Scientist: The target is the glutaredoxin-like domain (DUF836) from Moraxella cuniculi: MSTILSPSTRLILAQLNTNKHLLSHAHPDGTQIIAEILACFTTTHAAKTWYLLGTDGCHLCQIATQTVNQALSIITNPPTLATLDLSDSSDLLLVDMLGSSIPILIANNRLLCYPFGLMDITQIINP

The starting nanobody, numbered sequentially, is: QVQLVESGGGLVQPGRSLRLSCAASGYTDEILLMAWYRQAPGKQRELVASIFIGGNTNYADSVKGRFTISRDNGKNTVYLQMNSLKPEDTAVYYCNVGGERYWGQGTQVTVSS

Backbone model:
């Protein structure tokens, strides 16, 4: 019964179902929240990496990937976009809390819950 | 209107099996996550098992190896095969579609001698 997510992170993430934009802007705890989320997965630790959190068979995840790649194509020296499958999470609470919110873009200490477009991604590139 | 209808519960002896079904209706988009939860008297509702549209599954430690979740995407229906049932599995079982706030009536599973 190990849990990775701290009580404070769980409280914030529990609000995403009713406020999908909660973490689309700078949040005082954003760095900690994202670090705890990523700790639930095996990641590559590349220094400049964005993550798209989704799952296999997800049509909206394919659309979201295309949208993010489109936004990244205009950036000099862009981050790498990596995918994570929510079903691979080592913490079941994360699956429960985020399962209705994927695809989620994890980038620049933000969580963008779908739907999002080029304008939303541009905002996190150039806040 | 979204509706979730659970069925298949009952009273069984320890060591026996039950198969639960849940049909989801009223959805126009693909359902990425379907899950079974349970709530025993005096306890909080807990996640038992989940299955993603691509077939990947997650299980609570207490049911691993005994319960199997599956889904029929064409029918938006999720199943829970519960083998080797124990008295501790006694609860009302609910299905849900990944954080949906509406909960149906559930289906009672009672495991008792």
């Amino acid at each position: 019964m190990s849990t990775i997510l701290s009580p404070s992170t769980r409280l914030i993430l529990a609000q995403l179902n009713t406020n999908k934009h909660l973490l689309s802007h700078a949040h005082p705890d954003g760095t900690q929240i994202i670090a705890e989320i990523l700790a639930c997965f095996t990641t590559t630790h590349a220094a400049k990496t964005w993550y798209l959190l989704g799952t296999d068979g997800c049509h909206l995840c394919q659309i979201a990937t295309q949208t993010v790649n489109q936004a990244l194509s205009i950036i000099t020296n862009p981050p790498t976009l990596a995918t994570l499958d929510l079903s691979d999470s080592s913490d079941l609470l994360l699956v429960d809390m985020l399962g209705s919110s994927i695809p989620i873009l994890i980038a620049n200490n933000r969580l963008l819950c779908y739907p999002f477009g080029l304008m939303d991604i541009t905002q996190i590139i150039n806040p | 209107q979204v509706q979730l209808v659970e069925s298949g519960g009952g009273l069984v002896q320890p060591g026996r099996s039950l198969r639960l079904s849940c049909a989801a209706s009223g959805y126009t988009d693909e359902i990425l996550l379907m899950a079974w939860y349970r709530q025993a008297p005096g306890k909080q509702r807990e996640l038992v098992a989940s299955i993603f549209i691509g077939g990947n599954t997650n299980y609570a430690d207490s049911v691993k190896g005994r319960f199997t979740i599956s889904r029929d995407n064409g029918k938006n229906t999720v199943y829970l095969q519960m083998n080797s049932l124990k008295p501790e599995d006694t609860a009302v079982y609910y299905c849900n579609v990944g954080g949906e706030r509406y909960w149906g009536q559930g289906t009672q599973v009672t495991v008792s001698s």

All structures and outcomes here are computed predictions, untested by experiment.

Rank N58D against the starting nanobody: which is predicted to bind more strongly?

Colleague: The starting nanobody, by far, so it remains the parent sequence. Its N58, in CDR2, hydrogen-bonds to the backbone of target S87 and rests against target L92. The mutant cannot be placed reliably. Aspartate cannot donate a side-chain hydrogen bond, and its charge probably sits poorly beside leucine.

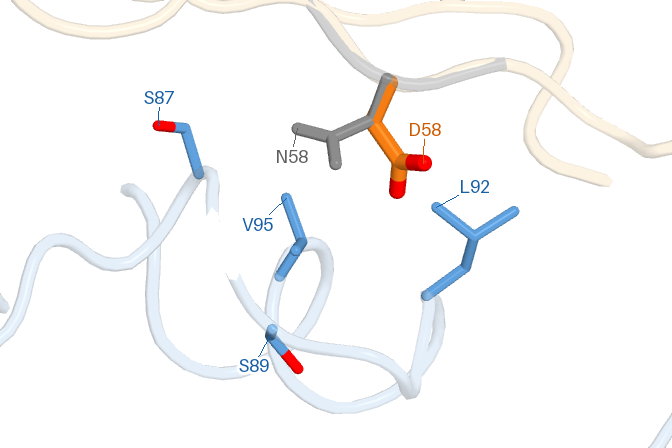
N58D overlaid on the parent's pose near target S87, L92 and V95, with the old side chain gray, the new orange and target residues blue. Only one of the repeated predictions is pictured each time, with dashes for its possible hydrogen bonds; the description keeps to bonds found in a majority of the models.

Scientist: Evaluate E30D+L33A, in CDR1: better binder, worse or equivalent?

Colleague: Much worse, by prediction. Binder E30 only grazes target G57, C58 and H59, while binder L33 lies against target G99. Shortening both may cost surface contact, but the mutant has no dependable pose, and neither substitution can be blamed alone.

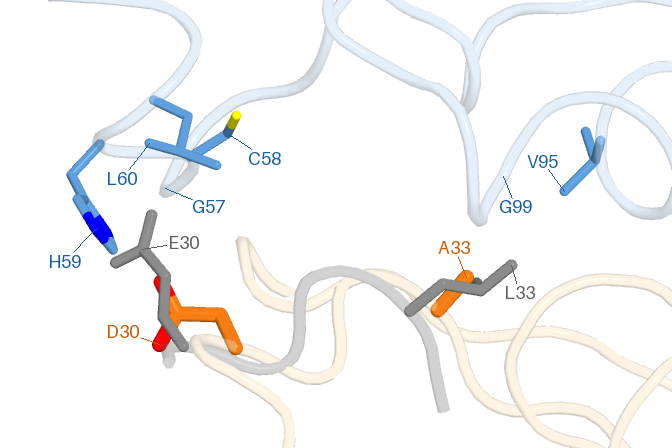
E30D+L33A near target G57, C58, H59 and G99.

Scientist: Suppose E30Q+N58L were present. Would this be a poorer binder?

Colleague: No, it is predicted to be better, and becomes the parent sequence. Binder Q30 hydrogen-bonds to the target backbone at G57 and H59 and packs against target C58 and H59. Binder L58 gives up asparagine's hydrogen bond for nonpolar contact with target L92 and V95, while binder L33 leaves target G99. The neutral amide, the hydrophobic leucine or both could explain the gain.

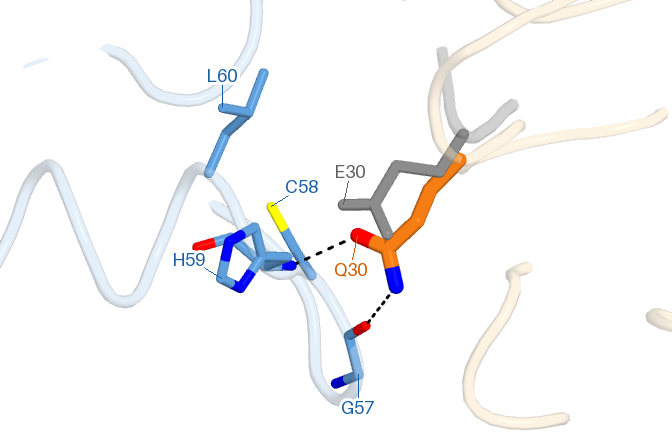
E30Q near target G57, C58, H59 and L60.

Scientist: Is L33I worth pursuing for binding?

Colleague: Yes, modelled binding improves, and it is carried forward. Leucine here touches target V95, whereas isoleucine reaches target G99. Branching nearer the backbone may fit this surface better, even though binder G98 loses its backbone hydrogen bond with target S100.

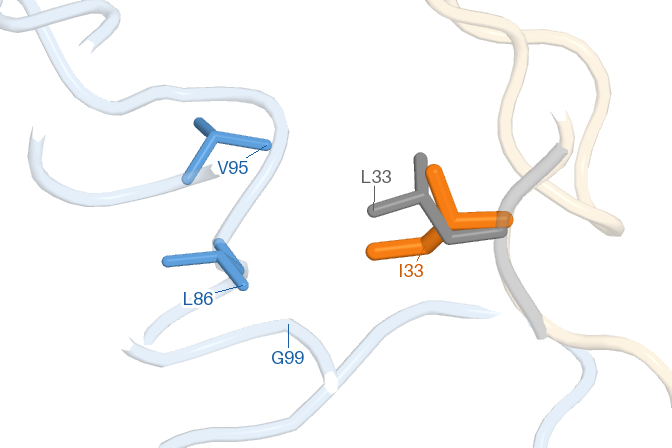
L33I near target L86, V95 and G99.

Scientist: Which binds more strongly, Y59F+G98F or the parent sequence?

Colleague: The mutant is predicted to, and both substitutions stay. In CDR3, G98 merely brushes target S100, but phenylalanine covers target V95, D96, G99 and S100. Binder Y37 gains packing against target D96, while binder Q30 loses it against target C58. Binder position 59 hardly reaches target L92 either way, so F98 is the likelier contributor, though it is not isolated.

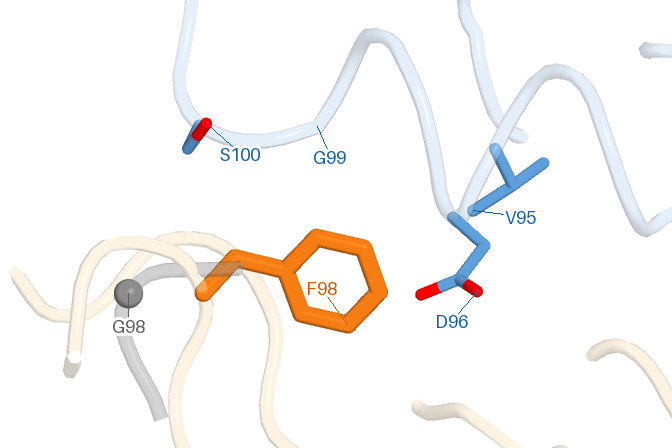
G98F near target V95, D96, G99 and S100.

Scientist: Is F59W better, worse or equivalent?

Colleague: Worse in the predictions. Both rings at this CDR2 position only skim target L92, so direct contacts don't explain it. Binder Y37 stops packing against target D96, perhaps an indirect effect of the added bulk.

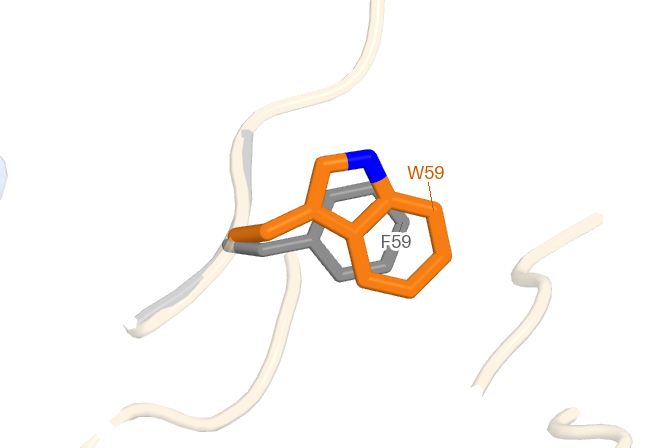
F59W, with no target residue close enough to draw.

Scientist: Would G99Y, in the binder's CDR3, make it a poorer binder?

Colleague: No, the expectation is a better one, and it becomes the parent sequence. Glycine grazes target S100, and tyrosine makes no lasting target contact. Elsewhere, binder Q30 regains target C58 and framework L47 meets target V95, which binder L58 releases. Tyrosine may help indirectly by restraining the loop.

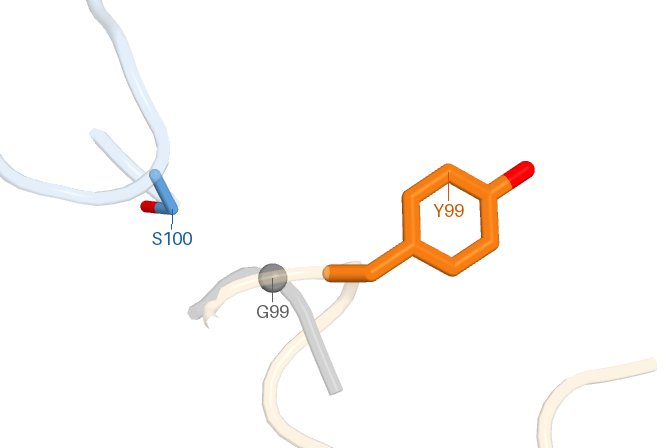
G99Y near target S100.

Scientist: Is R101S worth pursuing?

Colleague: Not for binding, which is predicted to be about unchanged, so R101 stays. This CDR3 arginine scarcely touches target N17, and serine has no steady contact. Binder F98 loses its packing against target D96 without evident cost.

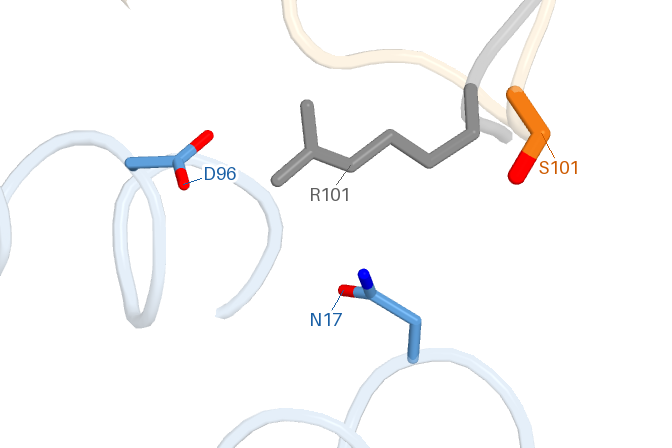
R101S near target N17 and D96.

Scientist: How does L58P rank against the parent sequence?

Colleague: They look equivalent in the predictions, and L58 stays. Leucine contacts target S87 and L92, while proline keeps only S87. The position seems to accept different nonpolar shapes much more readily than aspartate's charge.

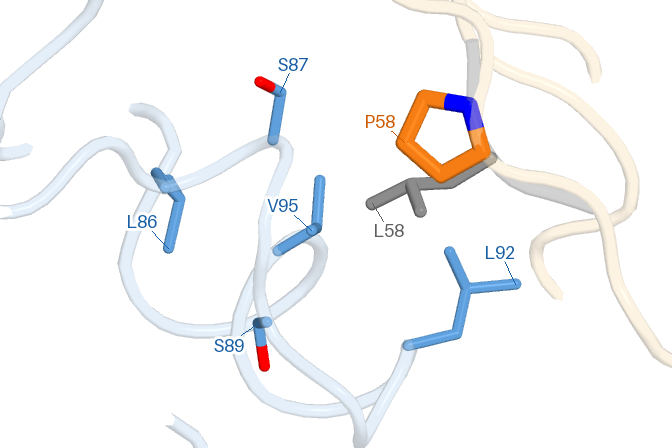
L58P near target S87, L92 and V95.

Scientist: How would you evaluate L32I+F52Y?

Colleague: As a worse binder, by prediction. In CDR1, residue 32 keeps target C58 but loses I102. In CDR2, residue 52 keeps target T55, L86 and S87 but loses V95. Binder L47 and F98 also come away from target D96. Either the altered branching or the added hydroxyl could disturb the hydrophobic fit.

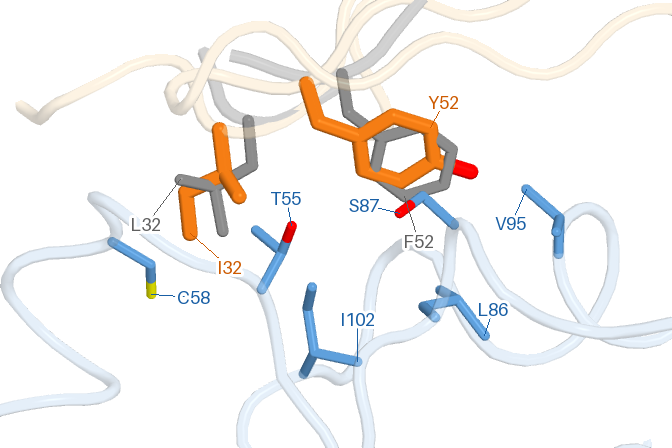
L32I+F52Y near target T55, C58, L86, S87, V95 and I102.

Scientist: Suppose CDR2 carried S50L. Would binding be poorer?

Colleague: Yes, it is expected to be. Serine barely reaches target L92 and V95, and leucine packs against both. However, binder Y37, L47 and L58 lose packing against target D96, V95 and S87, respectively. The larger side chain seems to gain its contacts at its neighbours' expense.

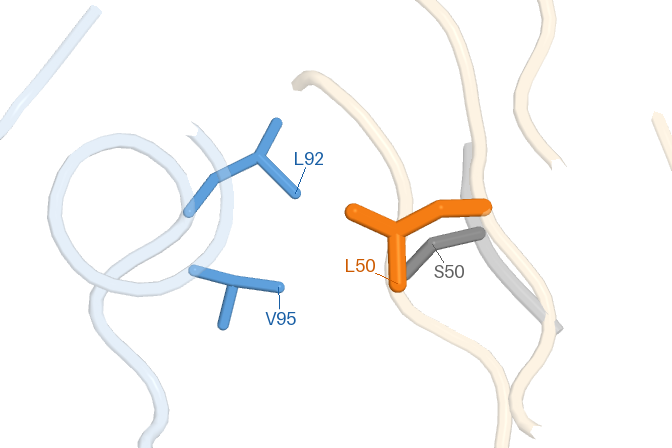
S50L near target L92 and V95.

Scientist: Does R101L merit pursuing?

Colleague: Not for binding; the computed result is about the same, and arginine is retained. Like serine, leucine loses the faint contact with target N17, suggesting that this position contributes little.

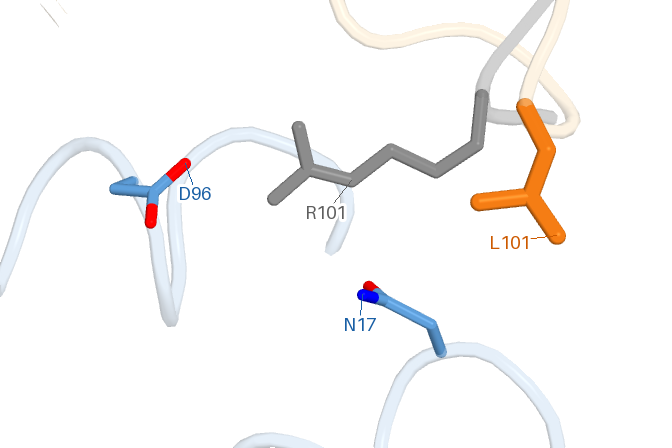
R101L near target N17 and D96.

Scientist: Rank S50N against the parent sequence.

Colleague: The parent is predicted to bind more strongly. Asparagine, like serine, only skims target L92 and V95, and binder L47 loses target V95 and D96. Since polar and nonpolar replacements both unsettle L47, size is probably the problem.

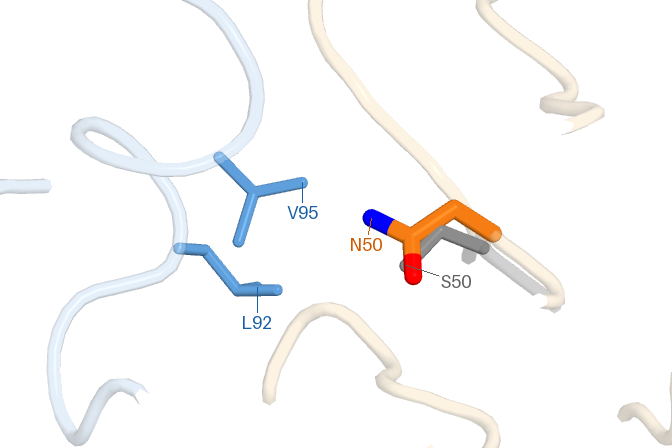
S50N near target L92 and V95.

Scientist: Evaluate I53P+N56Q, in CDR2: better, worse or equivalent?

Colleague: Worse, as modelled. Binder residue 53 shifts from target G57 to T55. Glutamine still rests against target S87 but lacks asparagine's hydrogen bond to it, and binder Q30 loses target C58. Proline may distort the loop, or the longer amide may overshoot its partner.

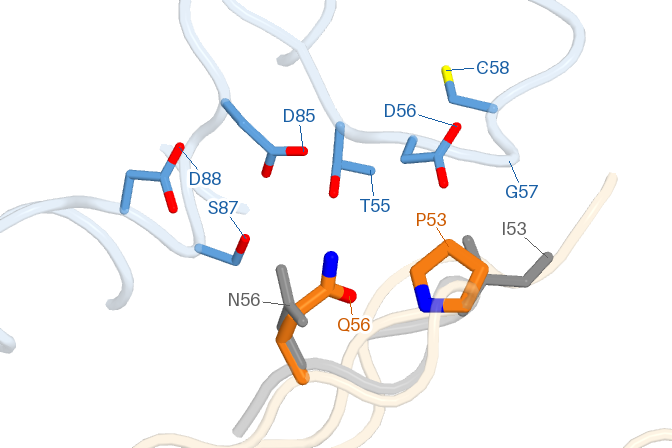
I53P+N56Q near target T55, G57 and S87.

Scientist: With N56K+F98R, would the nanobody be a poorer binder?

Colleague: Yes, far poorer in the predictions. Lysine forms a salt bridge with target D88 but drops the hydrogen bond to target S87. Arginine keeps target G99 and S100 but loses V95 and D96. Binder L47 loses those two as well, although binder L58 picks up V95. The new charge pair apparently cannot offset these losses.

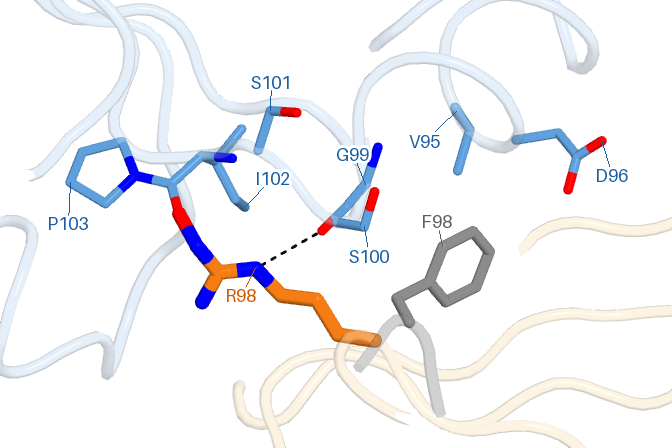
F98R near target V95, D96, G99 and S100.

Scientist: Is D29Y+F98Y worth pursuing?

Colleague: No, predicted binding is worse. Residue 29, in CDR1, has no stable target contact in either form. Binder Y98 touches the same residues as phenylalanine, while binder L47 loses target D96. The added hydroxyl may be awkward there, but the contacts don't settle which substitution matters.

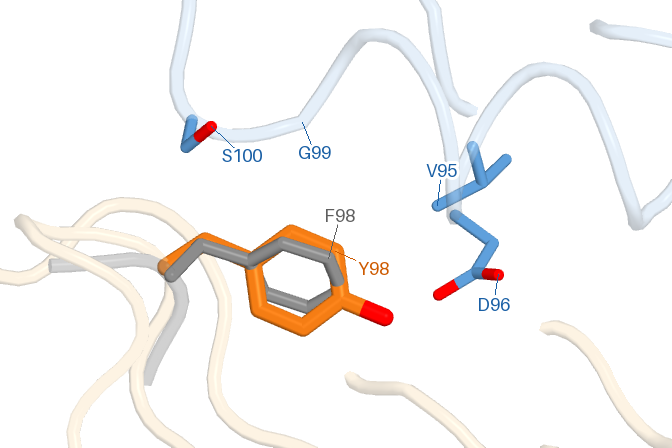
F98Y near target V95, D96, G99 and S100.

Scientist: Which is stronger, I53H+G54R or the parent sequence?

Colleague: The parent, by prediction. Histidine loses isoleucine's contact with target G57, while arginine leans on target D56, which glycine only brushes. Binder L32 gains target T55, but binder Q30 loses its hydrogen bonds to the target backbone and its packing against target C58. Extra bulk in CDR2 may displace CDR1.

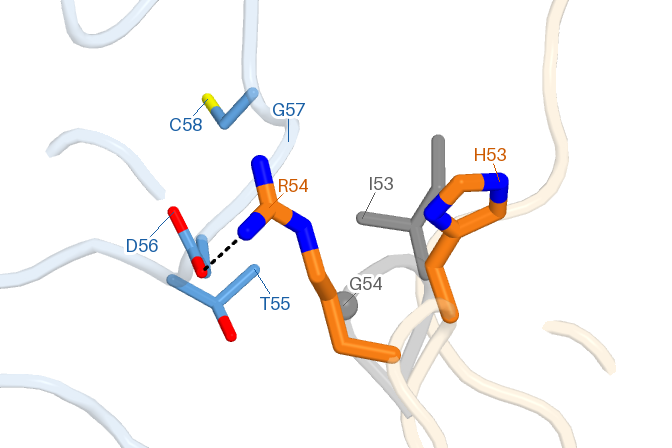
I53H+G54R near target T55, D56, G57 and C58.

Scientist: Which design is best overall?

Colleague: The one carrying E30Q+L33I+N58L+Y59F+G98F+G99Y, which has a confidently modelled interface and is predicted to bind far better than the start: QVQLVESGGGLVQPGRSLRLSCAASGYTDQILIMAWYRQAPGKQRELVASIFIGGNTLFADSVKGRFTISRDNGKNTVYLQMNSLKPEDTAVYYCNVFYERYWGQGTQVTVSS

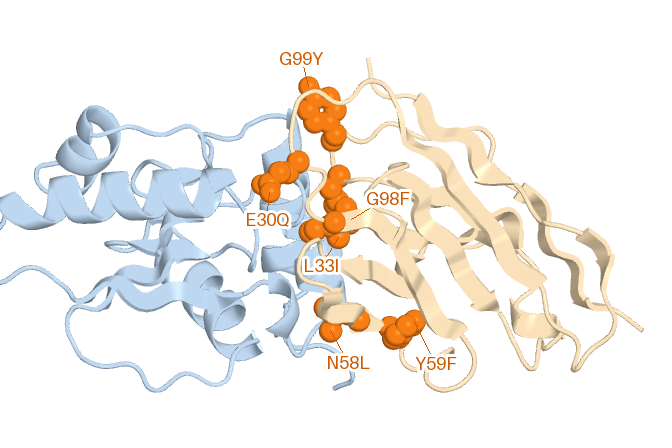
The final complex, with the target pale blue, the binder pale orange and substituted side chains as orange spheres.

Scientist: What does this target want from a binder?

Colleague: The predictions favor hydrophobic packing supported by neutral hydrogen-bonding groups. Binder F52 and F98 supply broad aromatic contacts, joining I33 and L47 around target V95. Aliphatic side chains suit the surroundings: binder L32 against target C58 and I102, binder I53 against target G57, and binder L58 against target S87 and L92. For hydrogen bonds, they favor binder Q30 to the backbone of target G57 and H59, binder N56 to target S87, and binder Y37 to target D96. Tyrosine is preferred to glycine at binder position 99, while position 101 is tolerant.

On the binder, they disfavor aspartate at 58, larger residues at 50 and tryptophan at 59. Less certainly, because these come in pairs, they disfavor more polar replacements for F52 or F98 and changes to I53, G54 or N56. A new contact seems of little value when it dislodges established ones nearby.